Editing a minibinder against a mycobacterial DUF4926 protein

The binder covers a patch of strands and neighbouring loops on a DUF4926 domain-containing protein from Mycobacteriaceae. The strands present a tryptophan, a valine, an isoleucine and a tyrosine, with an aspartate among them, while the loops add a phenylalanine, a glutamate and a serine-rich stretch. The binder is a 91-residue minibinder that meets this surface with its second and third helices.

Target sequence: MKAREWDSVVLTVDVPGAFRDNIPKGTTGVVIEAYEQPTEGYAVDVSIPDESSLSGFQYDNVILYPDQFDVVPTDSP

Starting binder sequence: SRAELKRQVKDFLKYVDEEMPLLDLSRKKLRDYAQMIQNMLNDLIFDIETSDEPLEKLESQFAMIIVSFERMANRNPAPGTPRAAAKAASQ

The predicted pose of the binder on its target:
Amino acid sequence: MKAREWDSVVLTVDVPGAFRDNIPKGTTGVVIEAYEQPTEGYAVDVSIPDESSLSGFQYDNVILYPDQFDVVPTDSP
Amino acid sequence: SRAELKRQVKDFLKYVDEEMPLLDLSRKKLRDYAQMIQNMLNDLIFDIETSDEPLEKLESQFAMIIVSFERMANRNPAPGTPRAAAKAASQ
Repeated sequence: MKAREWDSVVLTVDVPGAFRDNIPKGTTGVVIEAYEQPTEGYAVDVSIPDESSLSGFQYDNVILYPDQFDVVPTDSP
Repeated sequence: SRAELKRQVKDFLKYVDEEMPLLDLSRKKLRDYAQMIQNMLNDLIFDIETSDEPLEKLESQFAMIIVSFERMANRNPAPGTPRAAAKAASQ
């Protein structure tokens, strides 16, 4: 598996979201589920910068294939 | 109604706040995600109060947050809690 639950990721392509038509590449998120069937896939909660939101972000959920994101290290190598 | 949804979201935020001490949040990644859940709930309350978003969309966002929290909580209970007992029984 390319990533595990709770890993930080960054999108490398645009993808559709659950609550909006498009989530742009460069958006960051957290893996909340990693599965192998029917093919390797990931449910990811994303944080979209938004100055008008109370937290400074809007949130969405995306389903990603392994070639649609990179894993972002949270600690030094 | 929007008023009923707002009350339900506030009640759930209180529930989440009470449940956090019962989780094993020793990992920073998991604490960061727990904070994200709380941010989602606070943002949802704010959106209910201030936006013209359709009620159905707000309800769907709430449902997603509930699922996200319960999944995280069920996978990461603190030892000796009811969720830890339930997790052990299901394995």

Every structure and every effect on binding described here is computed, and none is measured. Each mutant makes one edit to the incumbent, the best design so far, and is judged against it.

The first mutant, M36Q, is expected to hurt binding. The binder's Met36, on helix 2, lies against the target's Asp45 and Tyr59, and with glutamine there the binder cannot be placed reliably. Glutamine has a similar length but ends in a polar amide, which suggests that this site favors a nonpolar side chain.

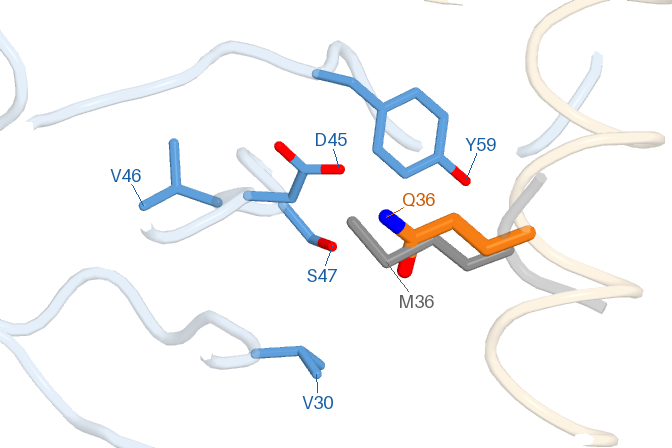
M36Q near target Val30, Asp45 and Tyr59, with the old side chain in gray, the new one in orange and the target's residues in blue. Only one of the repeated predictions is pictured each time, with dashes for its possible hydrogen bonds; a bond that most other predictions lack is treated as absent in the text.

D43W is expected to hurt badly. The binder's Asp43, further along helix 2, touches the target's Ser55 and hydrogen-bonds to both its backbone and its side chain. The mutant has no dependable binding mode, perhaps because a bulky indole cannot fit beside this target loop.

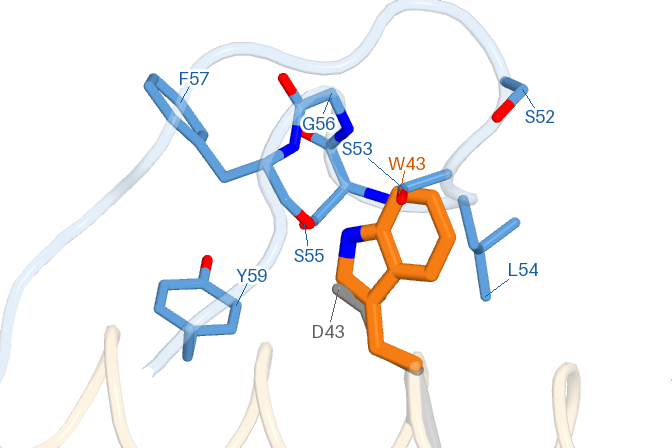
D43W laid onto the earlier design's pose, beside target Leu54, Ser55, Phe57 and Tyr59.

Y33H is expected to hurt as well. On helix 2, the binder's Tyr33 rests on the target's Trp6, Val30 and Ile32 while hydrogen-bonding to Asp45. With histidine, the binder's placement becomes uncertain. A smaller, more polar ring probably cannot both cover the hydrophobic patch and reach the carboxylate.

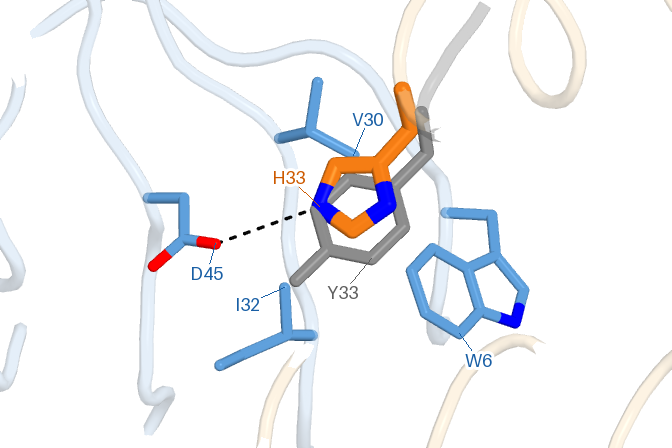
Y33H with target Trp6, Val30, Ile32 and Asp45.

The mutant N39L is expected to hurt a great deal. The binder's Asn39, also on helix 2, contacts the target's Ser55 and Tyr59, and the leucine version yields no trustworthy complex. Asparagine makes no hydrogen bond to the target here, so the contacts do not explain the size of the loss.

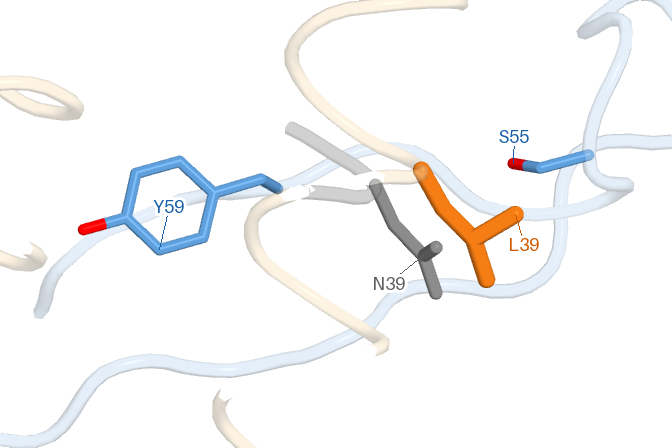
N39L with target Ser55 and Tyr59.

S68H, on helix 3, is expected to help. The binder's Ser68 offers only a hydrogen bond to the target's Asp45. Histidine keeps that bond and also leans against the target's Ile32, so the gain plausibly comes from adding packing while still satisfying the carboxylate. This mutant becomes the incumbent.

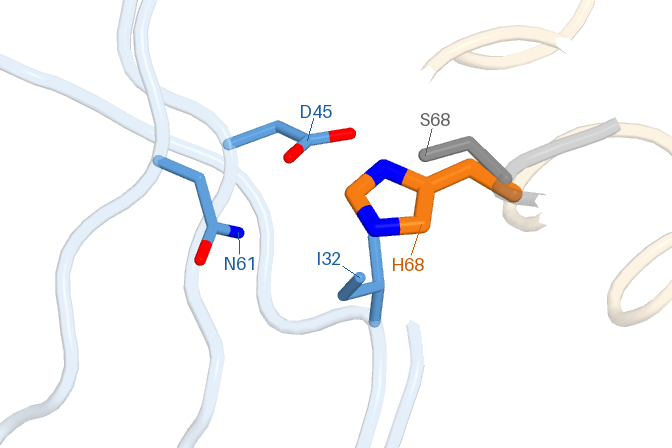
S68H with target Ile32, Asp45 and Asn61.

R75K is expected to make little difference. The binder's Arg75, on helix 3, lies against the target's Glu5 and forms a salt bridge with it, and lysine does both too. Either positive side chain appears adequate in this background. The incumbent keeps its arginine.

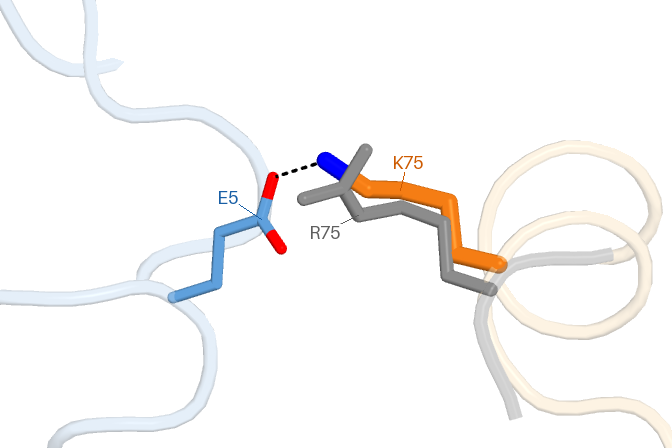
R75K with target Glu5.

M72D is expected to hurt severely. The binder's Met72 reaches from helix 3 to the target's Trp6, and with aspartate no convincing arrangement of the complex emerges. The likely cost is twofold: nonpolar contact is lost, and a charge that prefers water is put beside an indole on an already acidic surface.

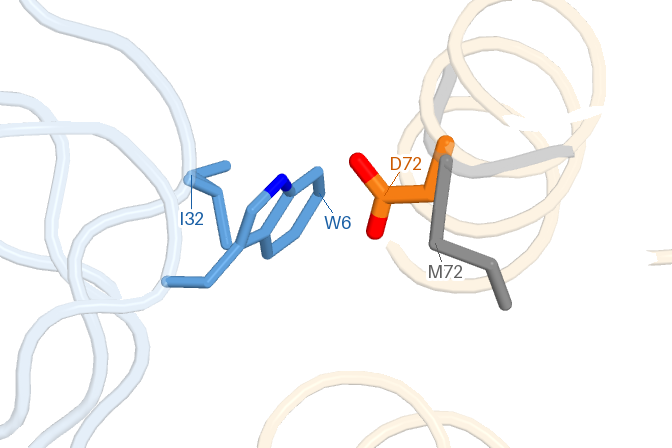
M72D laid onto the earlier design's pose, with target Trp6 and Ile32.

S60A is expected to leave binding about the same. Serine and alanine at this helix 3 position both touch the target's Phe19, so the hydroxyl seems to contribute little. The edit is not carried forward.

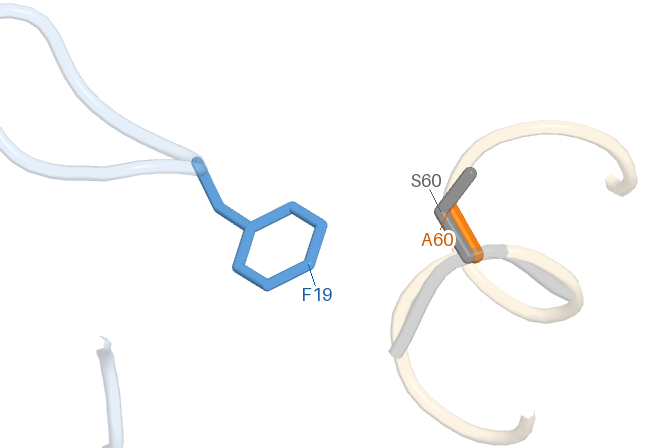
S60A with target Phe19.

Back on helix 2, M36T is expected to hurt. Where the binder's Met36 contacts the target's Asp45 and Tyr59, threonine only grazes Tyr59. Nearby packing goes too, between binder Tyr33 and target Asp45 and between binder Asn39 and target Tyr59. Together with M36Q, this suggests that the position needs both reach and nonpolar character.

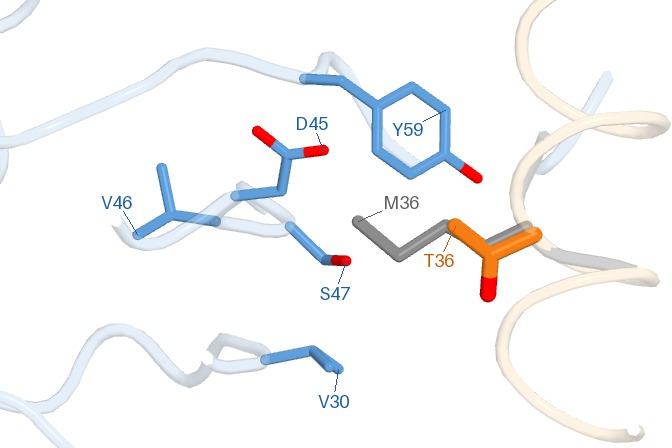
M36T with target Val30, Asp45 and Tyr59.

H68K is expected to hurt greatly. The binder's His68 touches the target's Ile32 and hydrogen-bonds to Asp45, whereas lysine leaves the docking in doubt. A positive charge near an aspartate looks attractive, but serine and histidine both fare better here. The position of the hydrogen-bonding group may matter more than its charge.

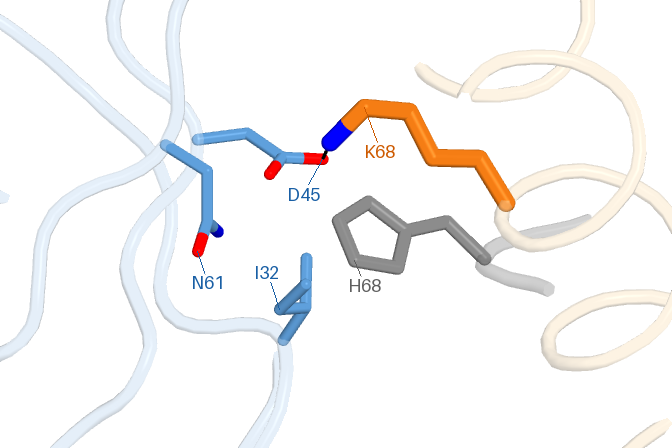
H68K with target Ile32, Asp45 and Asn61.

The edit R71A is expected to hurt. From helix 3, the binder's Arg71 forms a salt bridge with the target's Glu5, hydrogen-bonds to the backbone of Ile32 and lies along Glu33. Alanine keeps no lasting contact with the target, and the loss of those interactions is the likely cause.

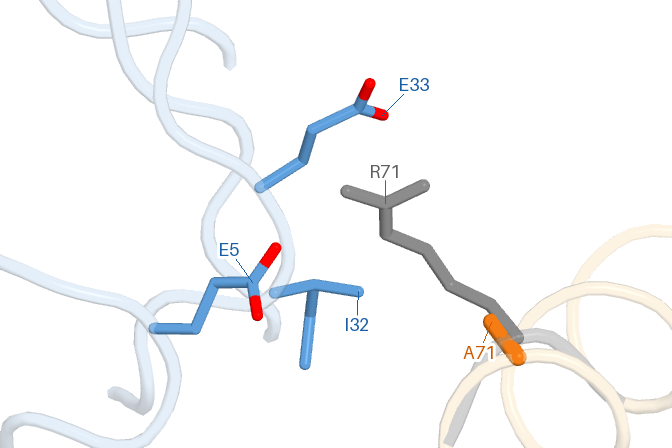
R71A with target Glu5, Ile32 and Glu33.

D43S is expected to be roughly neutral. The binder's Asp43 gives up its hydrogen bonds to the target's Ser55, and the new serine touches the target's Tyr59 instead. Meanwhile, binder Met36 gains contact with target Val30, and binder Asn39 loses contact with target Tyr59. Those hydrogen bonds therefore seem replaceable, which points to bulk as the trouble with D43W. The incumbent retains Asp43.

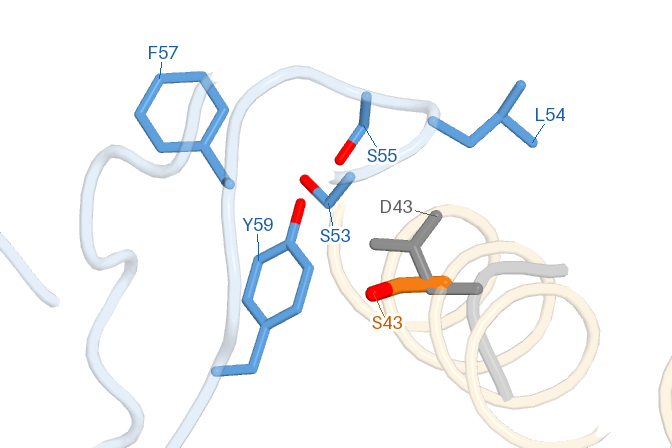
D43S with target Leu54, Ser55 and Tyr59.

M64Q is expected to hurt. The binder's Met64, on helix 3, sits against the target's Phe19 and Asn61, and glutamine reaches the same partners. The contacts alone do not explain the result, though an amide may be a poorer neighbour for a phenyl ring than methionine's thioether.

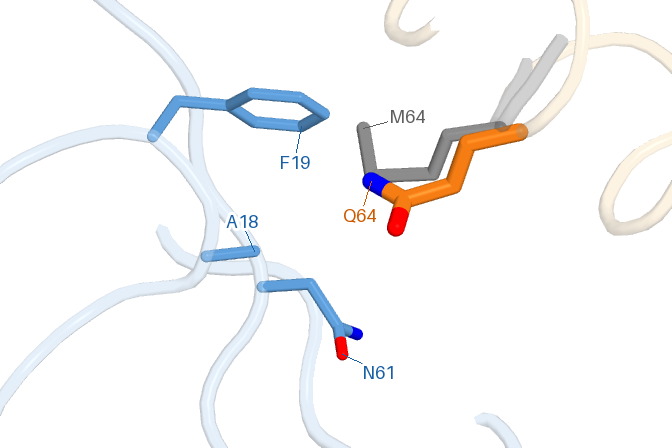
M64Q with target Ala18, Phe19 and Asn61.

In the loop after helix 3, N76P is expected to hurt. The binder's Asn76 only brushes the target's Trp6, and proline makes no consistent contact. The larger changes are elsewhere: binder Arg75 loses its packing and salt bridge with target Glu5 and moves against Trp6, while binder Lys28 picks up target Asp75. Proline's restricted backbone may disturb the end of the helix, showing how an edit can act through its neighbours.

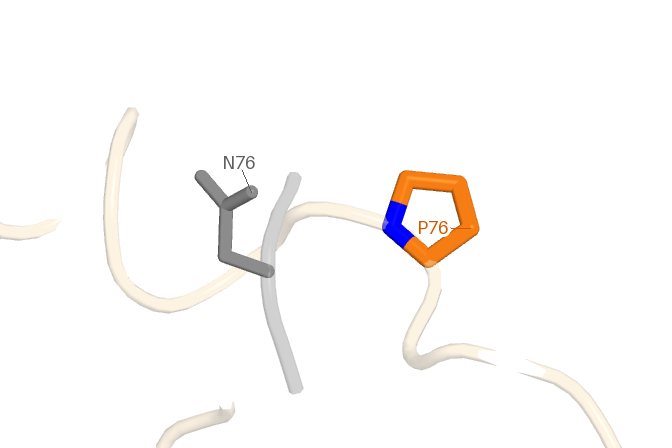
N76P, with the old binder laid onto the new pose and no target residue near enough to be drawn.

K29Q is expected to help. In the incumbent, Lys29 on helix 2 touches the target's Trp6 and forms a salt bridge with Asp7. Glutamine stays against Trp6 and exchanges the salt bridge for packing and a hydrogen bond with the target's Thr74. Salt bridges often yield little once the cost of shedding water is paid, which may make this a good trade. The incumbent is now K29Q/S68H.

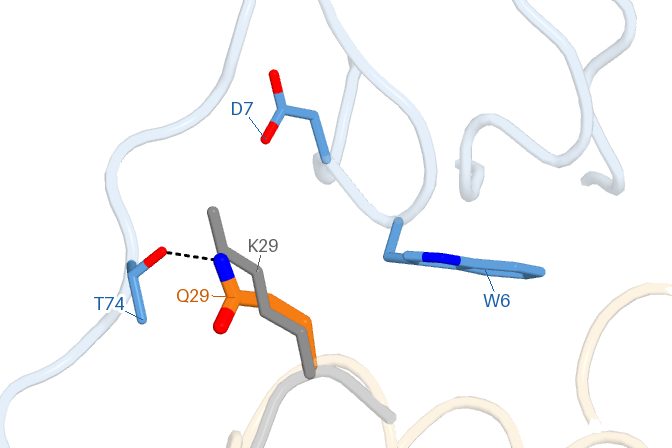
K29Q with target Trp6, Asp7 and Thr74.

Made on this new incumbent, R75K is expected to hurt sharply. The binder's Arg75 still has its packing and salt bridge with the target's Glu5, but this time the lysine mutant cannot be positioned with any certainty. The same edit is neutral without K29Q, and the contacts do not explain the difference. A substitution tolerated in one background needs checking again in another.

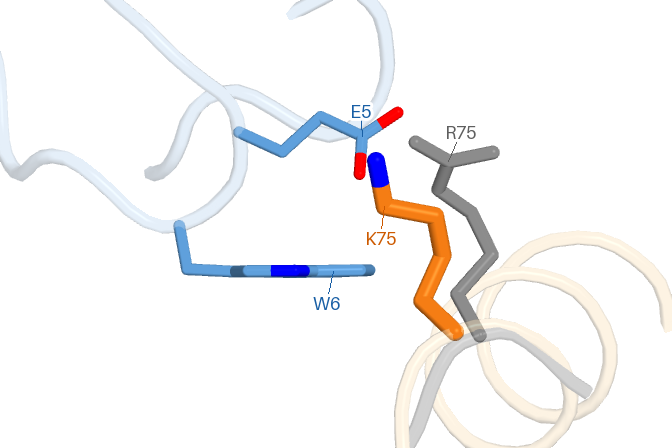
R75K laid onto the earlier design's pose, with target Glu5 and Trp6.

M72F is expected to help a great deal. Like the methionine it replaces, the binder's Phe72 rests on the target's Trp6. Binder Arg75 also shifts its packing from target Glu5 to Trp6 while keeping the salt bridge. A rigid aromatic ring probably complements the indole better than a flexible chain does, and a preference for nonpolar contact also fits M72D. The incumbent becomes K29Q/S68H/M72F.

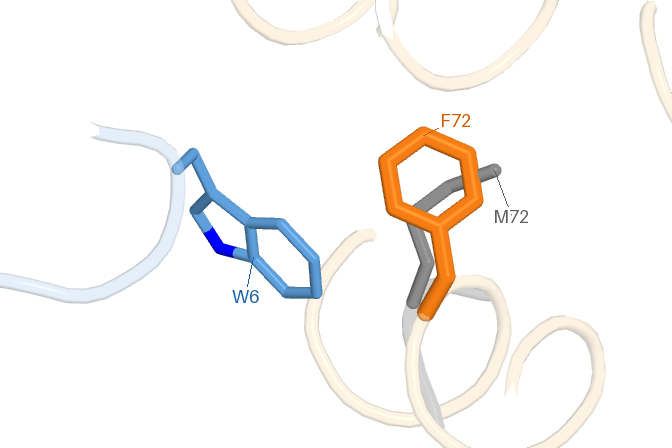
M72F with target Trp6.

R71M is expected to hurt heavily. The binder's Arg71 still engages the target's Glu5, Glu33 and Ile32 backbone, and methionine leaves the complex poorly defined. It supplies length but, like alanine, has neither a charge nor a side-chain hydrogen-bond donor. Both mutants suggest that the guanidinium group is what counts.

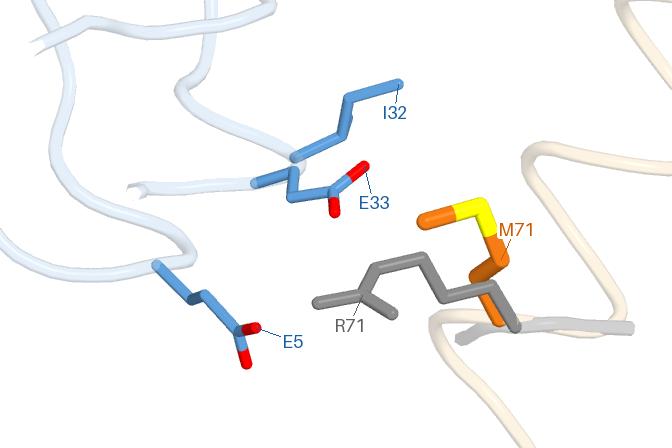
R71M laid onto the earlier design's pose, with target Glu5, Ile32 and Glu33.

Repeated on the current incumbent, Y33H is expected to hurt badly. The binder's Tyr33 here lies against the target's Trp6, Val30, Ile32 and Asp45 and retains its hydrogen bond to Asp45. Histidine again gives no reliable placement, so the gains elsewhere apparently do not make the tyrosine dispensable.

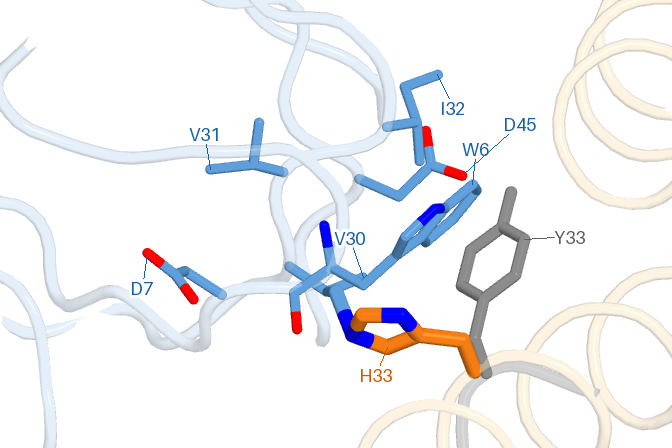
Y33H with target Trp6, Val30, Ile32 and Asp45.

The best design overall is K29Q/S68H/M72F, which is predicted to bind far better than the starting design and has a confidently modelled interface. In that complex, the binder's Gln29 still touches the target's Thr74, although its hydrogen bond and its contact with target Trp6 no longer appear.

Final binder sequence: SRAELKRQVKDFLKYVDEEMPLLDLSRKQLRDYAQMIQNMLNDLIFDIETSDEPLEKLESQFAMIIVHFERFANRNPAPGTPRAAAKAASQ

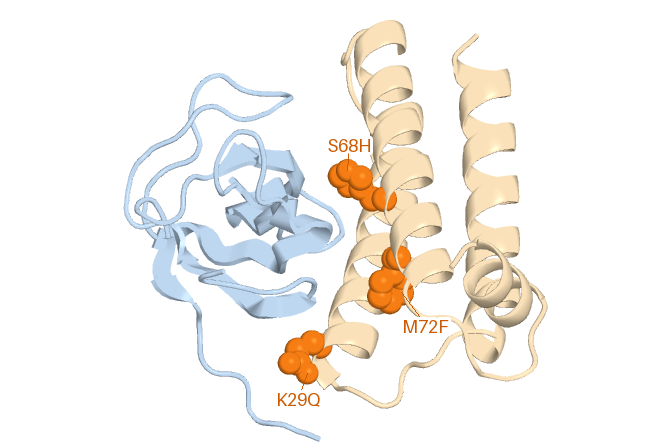
The whole final complex, with the target in pale blue, the binder in pale orange and the side chains changed by K29Q/S68H/M72F as orange spheres.

Against this target, the predictions favor a binder that covers the hydrophobic patch of Trp6, Val30 and Ile32 with rings while offering hydrogen bonds to Asp45. On the binder, that means tyrosine at 33, histidine at 68 and phenylalanine at 72. Long, nonpolar methionines at binder positions 36 and 64 suit the target's Tyr59 and Phe19, respectively. Arginines at binder positions 71 and 75 pair with the target's Glu5, and neutral amides are favored at 29 and 39, glutamine beside target Thr74 and asparagine beside target Ser55 and Tyr59. There is some latitude at binder position 43, which accepts serine, and at 60, which accepts alanine.

The predictions disfavor charge or added polarity at the binder's nonpolar contacts, histidine in place of Tyr33, leucine at 39, a bulky ring at 43, lysine at 68 and proline at 76. They also argue against removing the arginine at 71 and against assuming that lysine can stand in for arginine at 75.